Our target is a CoA-binding domain-containing protein, and the sequence we work with may be just one domain of it. The binder is a nanobody of 115 residues, numbered here sequentially along the chain rather than by an antibody scheme.

Target: MPIIEKDEDIKKILKESKNVAVVGISTNPSKPSYFVSEVVKNYGFNIYFVNPKYAGQEILGRPVYKSLLDILVDIDIVDVFRRPADVKFTAEEAKKKGFKTFWFQPGTVNEEVVKELDKEGYNVIVGKCMKVECQKLL

Starting nanobody: QVQLQESGGGLVQAGGSLRLSCAVSGITFGLLAFYWYRQAPGKQRELVAIIFTKGTTQYADSAKGRFTISRDNTKNTVYLQMDNLKPEDTAVYYCNAHFNGAEYWGQGTQVTVSS

Structures and binding effects are all computed here, and experiments could tell a different story.

Let's look at how the starting design sits. It covers a patch running from the target's P52 through G56 and Y65 to L72. In the binder's CDR2, F52 lies against the target's G56, P63 and Y65, I50 meets Y65, K54 rests on E58, and T53 hydrogen-bonds to G56 through both backbone and side chain. In CDR3, H98 reaches P52, A55 and K66, G101 pairs backbone to backbone with P52, and E103 forms a salt bridge with K66. Y35 in CDR1 also covers K66. Two framework residues join in: Y37 hydrogen-bonds to K66 and D70, and L47 packs against D70 and L72.

## Mutant 1: Y35H + F52G + G101P

Three substitutions arrive together, one in each CDR. In the starting design, Y35 packs against the target's K66, F52 fills the space around G56, P63 and Y65, and G101 holds its backbone hydrogen bond to P52. What happens when all three change?

The combination is predicted to be strongly deleterious, so the starting design remains the current lead. The model offers no trustworthy placement for the mutant, so we can't read its new contacts. Glycine has no side chain to replace the phenylalanine ring, which may contribute, but the three effects can't be separated.

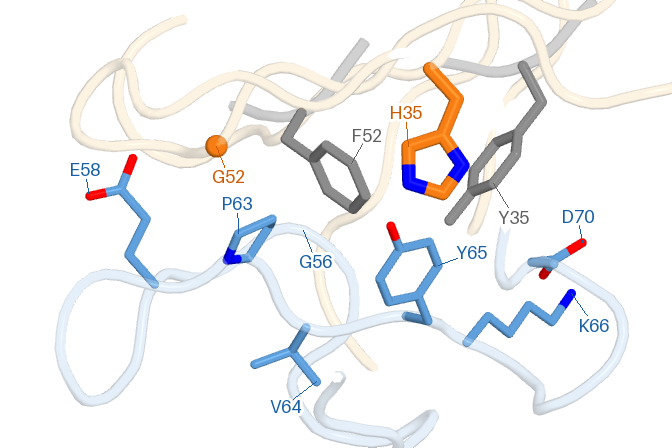
Y35H and F52G near the target's G56, P63, Y65 and K66, with the old side chains in gray, the new ones in orange and the target's residues in blue. Here and below, any dashes link polar atoms that lie close in one sampled model; the text goes by what most predictions agree on, which may be fewer bonds.

## Mutant 2: Q58D

Now a single substitution at the end of CDR2. Q58 sits at the edge of the interface, only grazing the target's Y65 and L72. The change trades a neutral polar side chain for a shorter, negatively charged one.

This mutant comes out ahead in the prediction and becomes the current lead. D58 now hydrogen-bonds to Y65 and packs against L72. The likely reason is that firmer polar contact with the tyrosine, where glutamine had only a loose touch.

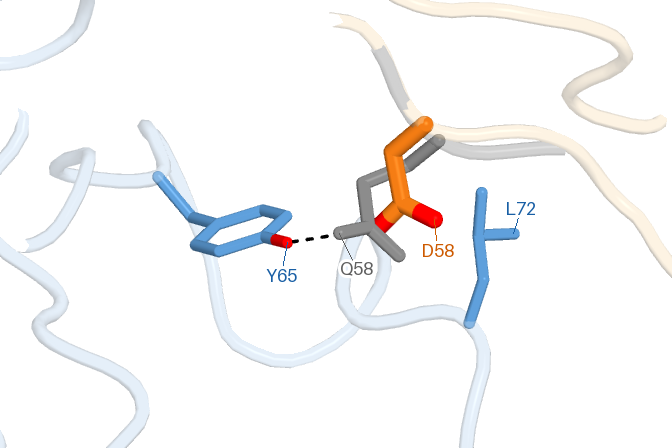
Q58D beside the target's Y65 and L72.

## Mutant 3: F52L

Back to F52, this time alone. Its ring still lies against G56, P63 and Y65 of the target. Leucine keeps the position greasy but gives up the aromatic ring.

By the model, this mutant is far less likely to bind, and D58 stays in the current lead with F52 beside it. There is again no reliable pose to inspect. Since leucine is also hydrophobic, grease alone seems not to be enough; the size and flatness of the aromatic ring probably matter.

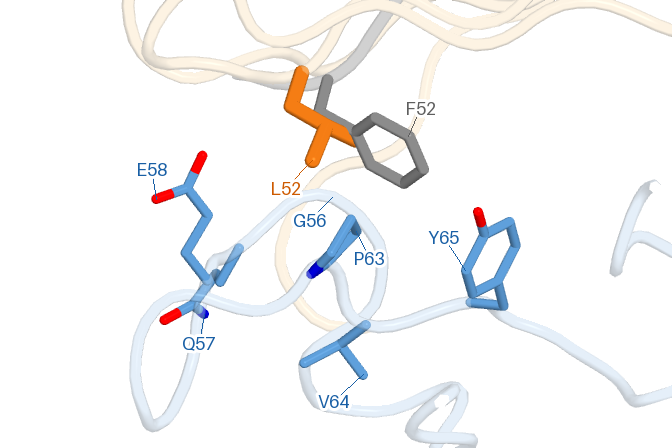
F52L in the neighborhood of the target's G56, P63, V64 and Y65.

## Mutant 4: F34L

F34 is in CDR1, close in sequence to Y35, yet it makes no steady contact with the target. The substitution again swaps an aromatic side chain for leucine.

Here the change is predicted to be neutral, and the current lead is kept. L34 makes no steady contact either, and the binder's I50 loses its packing on L72. With no direct contact at stake, a small effect is unsurprising.

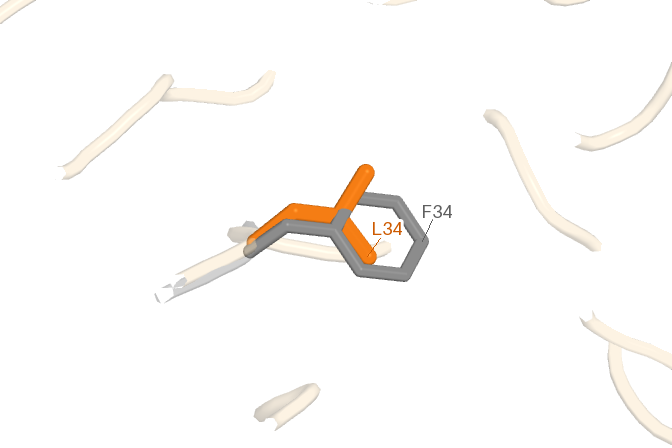
F34L in CDR1, with no target residue close enough to be drawn.

## Mutant 5: N100D

N100, in CDR3, lightly brushes the target's P52 and K53. Aspartate is about the same size but adds a negative charge, and there is a lysine nearby. Does that charge find a partner?

The mutant is predicted to bind about as well as the current lead, which stays in place. D100 brushes the same two residues just as lightly. The added charge forms no salt bridge with K53, which fits the lack of a gain.

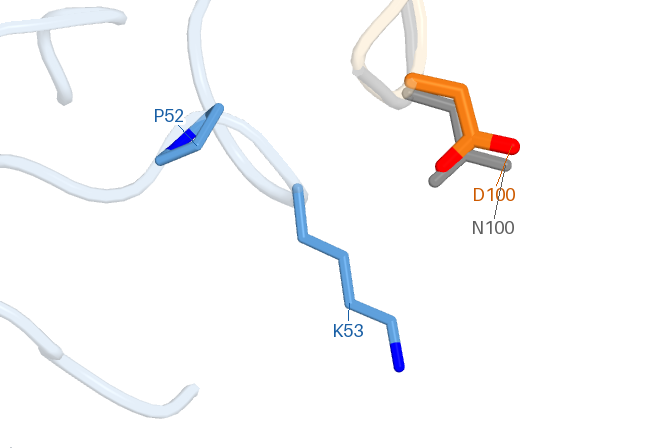
N100D near the target's P52 and K53.

## Mutant 6: T53Y + H98W + N100V

Three substitutions again. T53 hydrogen-bonds to G56 with its backbone and its side chain, and packs there too. H98 hydrogen-bonds to the backbone of P52 and lies against A55 and K66. N100 still only brushes P52 and K53.

Together they are predicted to be severely damaging, and the current lead is unchanged. Y53 keeps the backbone bond to G56 and spreads onto Q57, while W98 keeps its bond to P52 and packs on P52 and K66. V100 just touches P52. Elsewhere, G101 loses its backbone bond to P52. Bulkier side chains may disturb the fit of the loops, though we can't say which one is responsible.

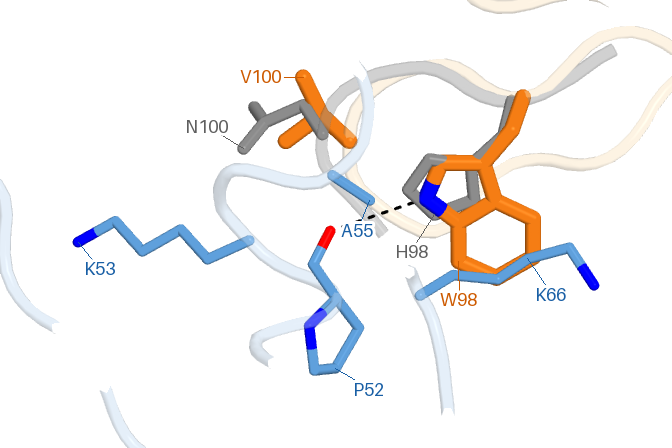
H98W and N100V around the target's P52, K53, A55 and K66.

## Mutant 7: A102R

A102 is in CDR3 and has no steady contact with the target. Arginine makes the side chain long and positively charged.

The substitution is tolerated in the prediction, with no clear gain or loss, so the current lead stands. R102 finds no steady contact on the target either, which is consistent with so little change.

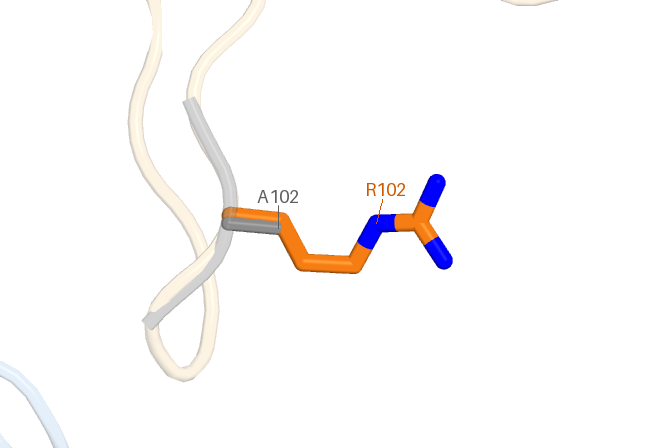
A102R in CDR3, with no target residue close enough to be drawn.

## Mutant 8: T53V

We return to T53 on its own. Valine is close to threonine in size but lacks the hydroxyl, so this asks how much the side chain's hydrogen bond to G56 is worth.

Very little, it seems: the mutant is predicted to be on a par with the current lead, which we keep. V53 retains the backbone bond and the packing on G56, while I50 loses its contact with L72. The retained backbone bond and similar size probably explain the tolerance.

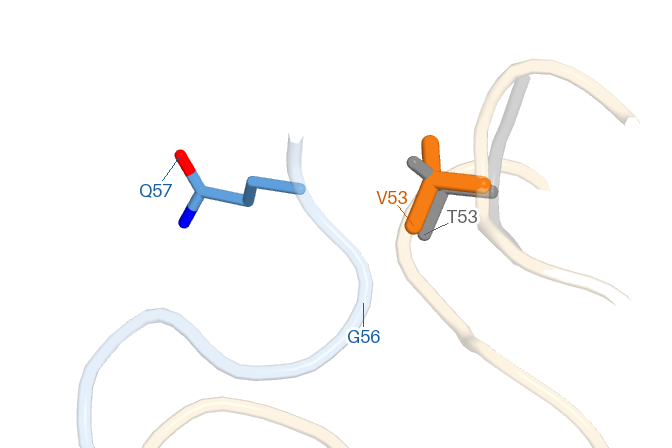
T53V beside the target's G56 and Q57.

## Mutant 9: Y35R + F52N + D58N

This mutant changes three contact residues. Y35 packs on K66, F52 covers G56, P63 and Y65, and D58 hydrogen-bonds to Y65 while packing on L72. The new side chains are arginine and two asparagines.

The set falls far behind in the prediction, and the current lead survives. No dependable pose comes with it. Losing the ring at F52 for a small polar group is a plausible contributor, and R35 would bring positive charge toward K66, but the shares can't be divided.

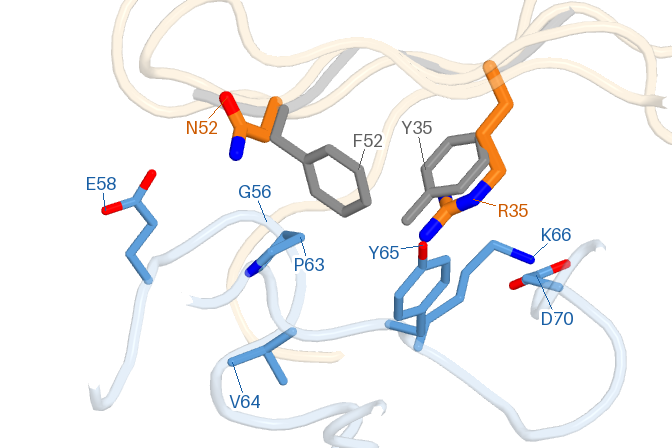
Y35R and F52N laid onto the earlier design's pose, near the target's G56, P63, Y65, K66 and D70.

## Mutant 10: A33P

A33 is in CDR1 and just grazes the target's G56. Proline is somewhat larger, and it also restricts the backbone.

The prediction is heavily against this substitution, so A33 stays in the current lead. Yet P33 itself gains contact, packing on A55 and G56. The losses lie elsewhere: I50 from L72, H98 from A55, and G101's backbone bond to P52. Proline's rigidity may shift the loop and upset its neighbors.

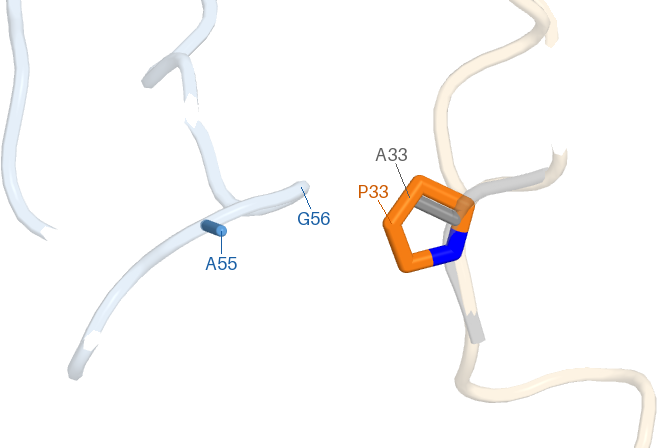
A33P against the target's A55 and G56.

## Mutant 11: H98Y + A102R + E103D

All three substitutions are in CDR3. H98 bonds to the backbone of P52 and packs on A55 and K66, A102 touches nothing steadily, and E103 both packs on K66 and forms a salt bridge with it.

As a set they are predicted to be beneficial, and this mutant becomes the current lead. Y98 packs on P52 and K66, R102 remains without steady contact, and D103 keeps the salt bridge. T56 gains packing on P63, while Y37 loses its hydrogen bonds to K66 and D70, and G101 its bond to P52. On balance the contacts don't explain the gain, and no single substitution can claim it.

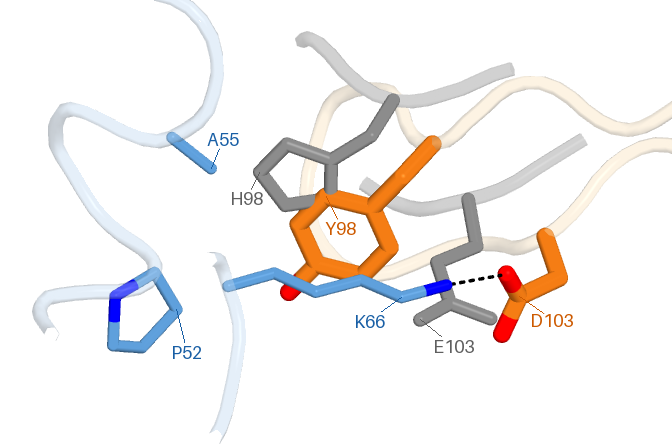
H98Y and E103D near the target's P52, A55 and K66.

## Mutant 12: D58L

D58 is hydrogen-bonded to the target's Y65 and packed on L72. Leucine could still offer a hydrophobic surface, but it can't make that polar contact.

The mutant is predicted to bind much worse, and D58 remains in the current lead. The model has no firm pose for it. Leucine's inability to hydrogen-bond with Y65 is the likely reason.

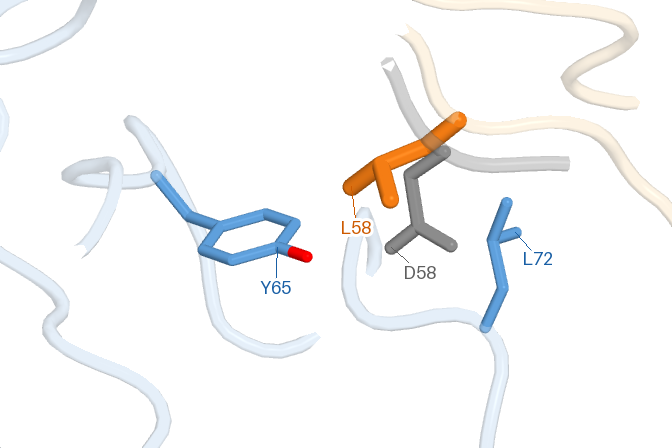
D58L beside the target's Y65 and L72.

## Mutant 13: F52Y + D58W + Y98L

Here F52 gains a hydroxyl, D58 becomes a large aromatic, and Y98 loses its ring. In the current lead these residues cover G56, P63 and Y65, then Y65 and L72, then P52 and K66.

Taken together, the changes are predicted to be highly deleterious, and the current lead holds. The placement is too uncertain to read. Replacing the charged D58 with bulky tryptophan may well hurt, but the other two changes could also contribute.

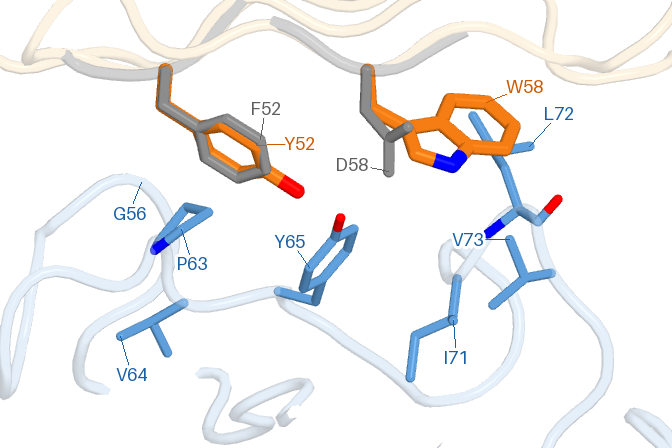
F52Y and D58W laid onto the earlier design's pose, near the target's G56, P63, Y65 and L72.

## Mutant 14: Y35A

Now Y35 alone. It packs on K66, and alanine removes nearly all of its side chain.

This mutant comes out behind in the prediction, plainly though not drastically, so the current lead keeps its tyrosine. A35 makes no steady contact. Y98 gains a hydrogen bond to the backbone of P52 but stops packing there, and I50 leaves L72. The lost tyrosine surface is the simplest explanation.

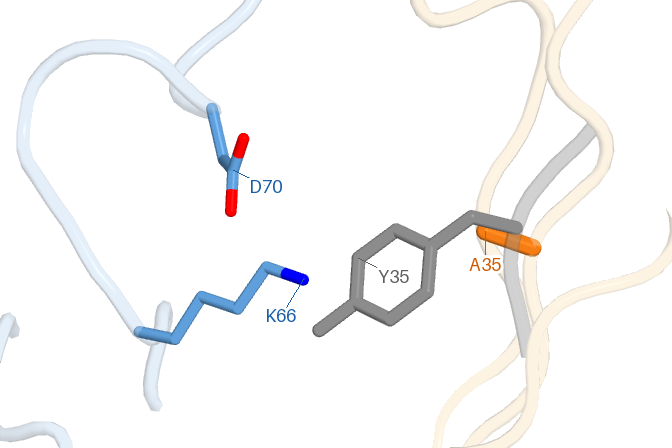
Y35A near the target's K66 and D70.

## Mutant 15: A33L

We revisit A33, still grazing G56. Leucine is larger and hydrophobic, without proline's constraint on the backbone.

By the model, this mutant is more likely to bind, and it becomes the current lead. L33 packs on A55 and G56. Y35 moves from K66 to D70, where it packs and hydrogen-bonds, and F52 adds contact with V64. The extra hydrophobic surface probably helps; P33 touched the same two residues, so that contact alone isn't sufficient.

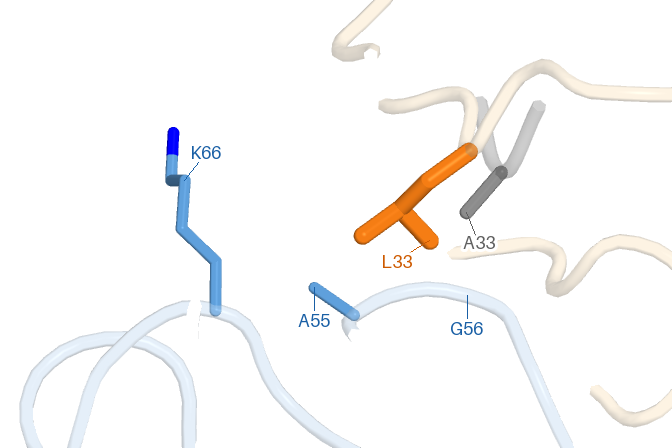
A33L against the target's A55 and G56, with K66 nearby.

## Mutant 16: D103W

D103 holds the salt bridge to K66. Tryptophan offers a broad aromatic surface but no negative charge.

The substitution is predicted to be damaging, and the current lead stays. W103 does pack on K66, and Y35 packs there again too. That added packing seems not to make up for the lost charge pairing.

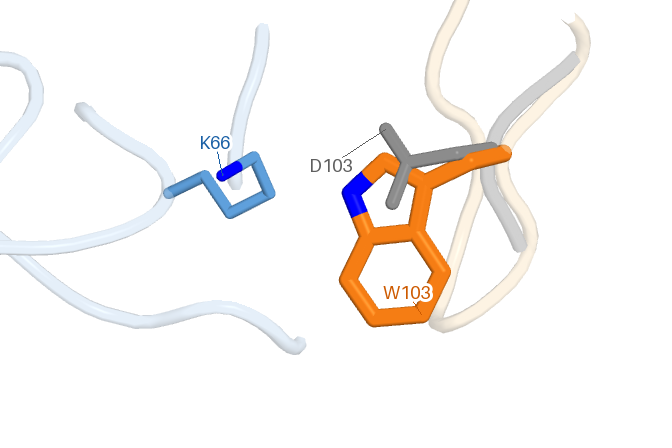
D103W beside the target's K66.

## Where we end up

The last current lead, carrying A33L, Q58D, H98Y, A102R and E103D, is the best design overall, and is predicted to bind far better than the starting one.

Final nanobody: QVQLQESGGGLVQAGGSLRLSCAVSGITFGLLLFYWYRQAPGKQRELVAIIFTKGTTDYADSAKGRFTISRDNTKNTVYLQMDNLKPEDTAVYYCNAYFNGRDYWGQGTQVTVSS

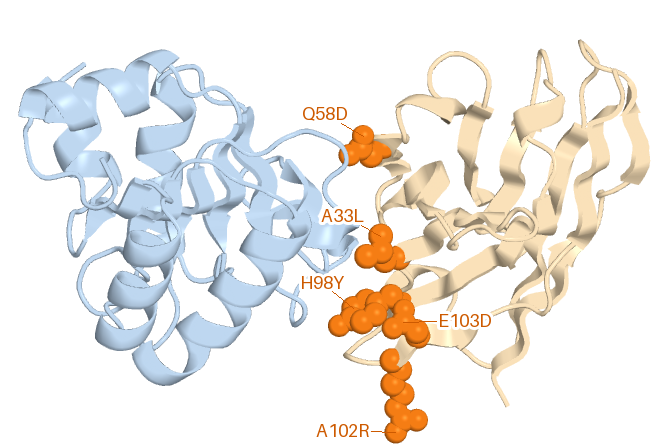
The whole final complex, with the target in pale blue, the binder in pale orange and the side chains that differ from the start as orange spheres.

So what does this target want from a binder? The predictions favor an aromatic anchor at F52, set against G56, P63, V64 and Y65. Leucine fails there even alone; tyrosine was tried only in company, so it remains open. Beside it, position 58 favors aspartate, which can hydrogen-bond to Y65; leucine is a poor substitute.

Position 33 favors a flexible hydrophobic residue such as leucine over A55 and G56, and disfavors proline. Y35 is worth keeping for its contact with K66 or D70. At 103, a negative charge suits K66: glutamate and aspartate both form the salt bridge, and tryptophan loses it. Tyrosine at 98 belongs to a favored set, but its own share is unknown.

At 53, the backbone bond to G56 persists with valine, so the threonine hydroxyl looks dispensable. Positions 34, 100 and 102 appear forgiving of the single changes tried. The main things to avoid are losing the ring at 52, the acid at 58 or the charge at 103, and stiffening CDR1 with proline at 33.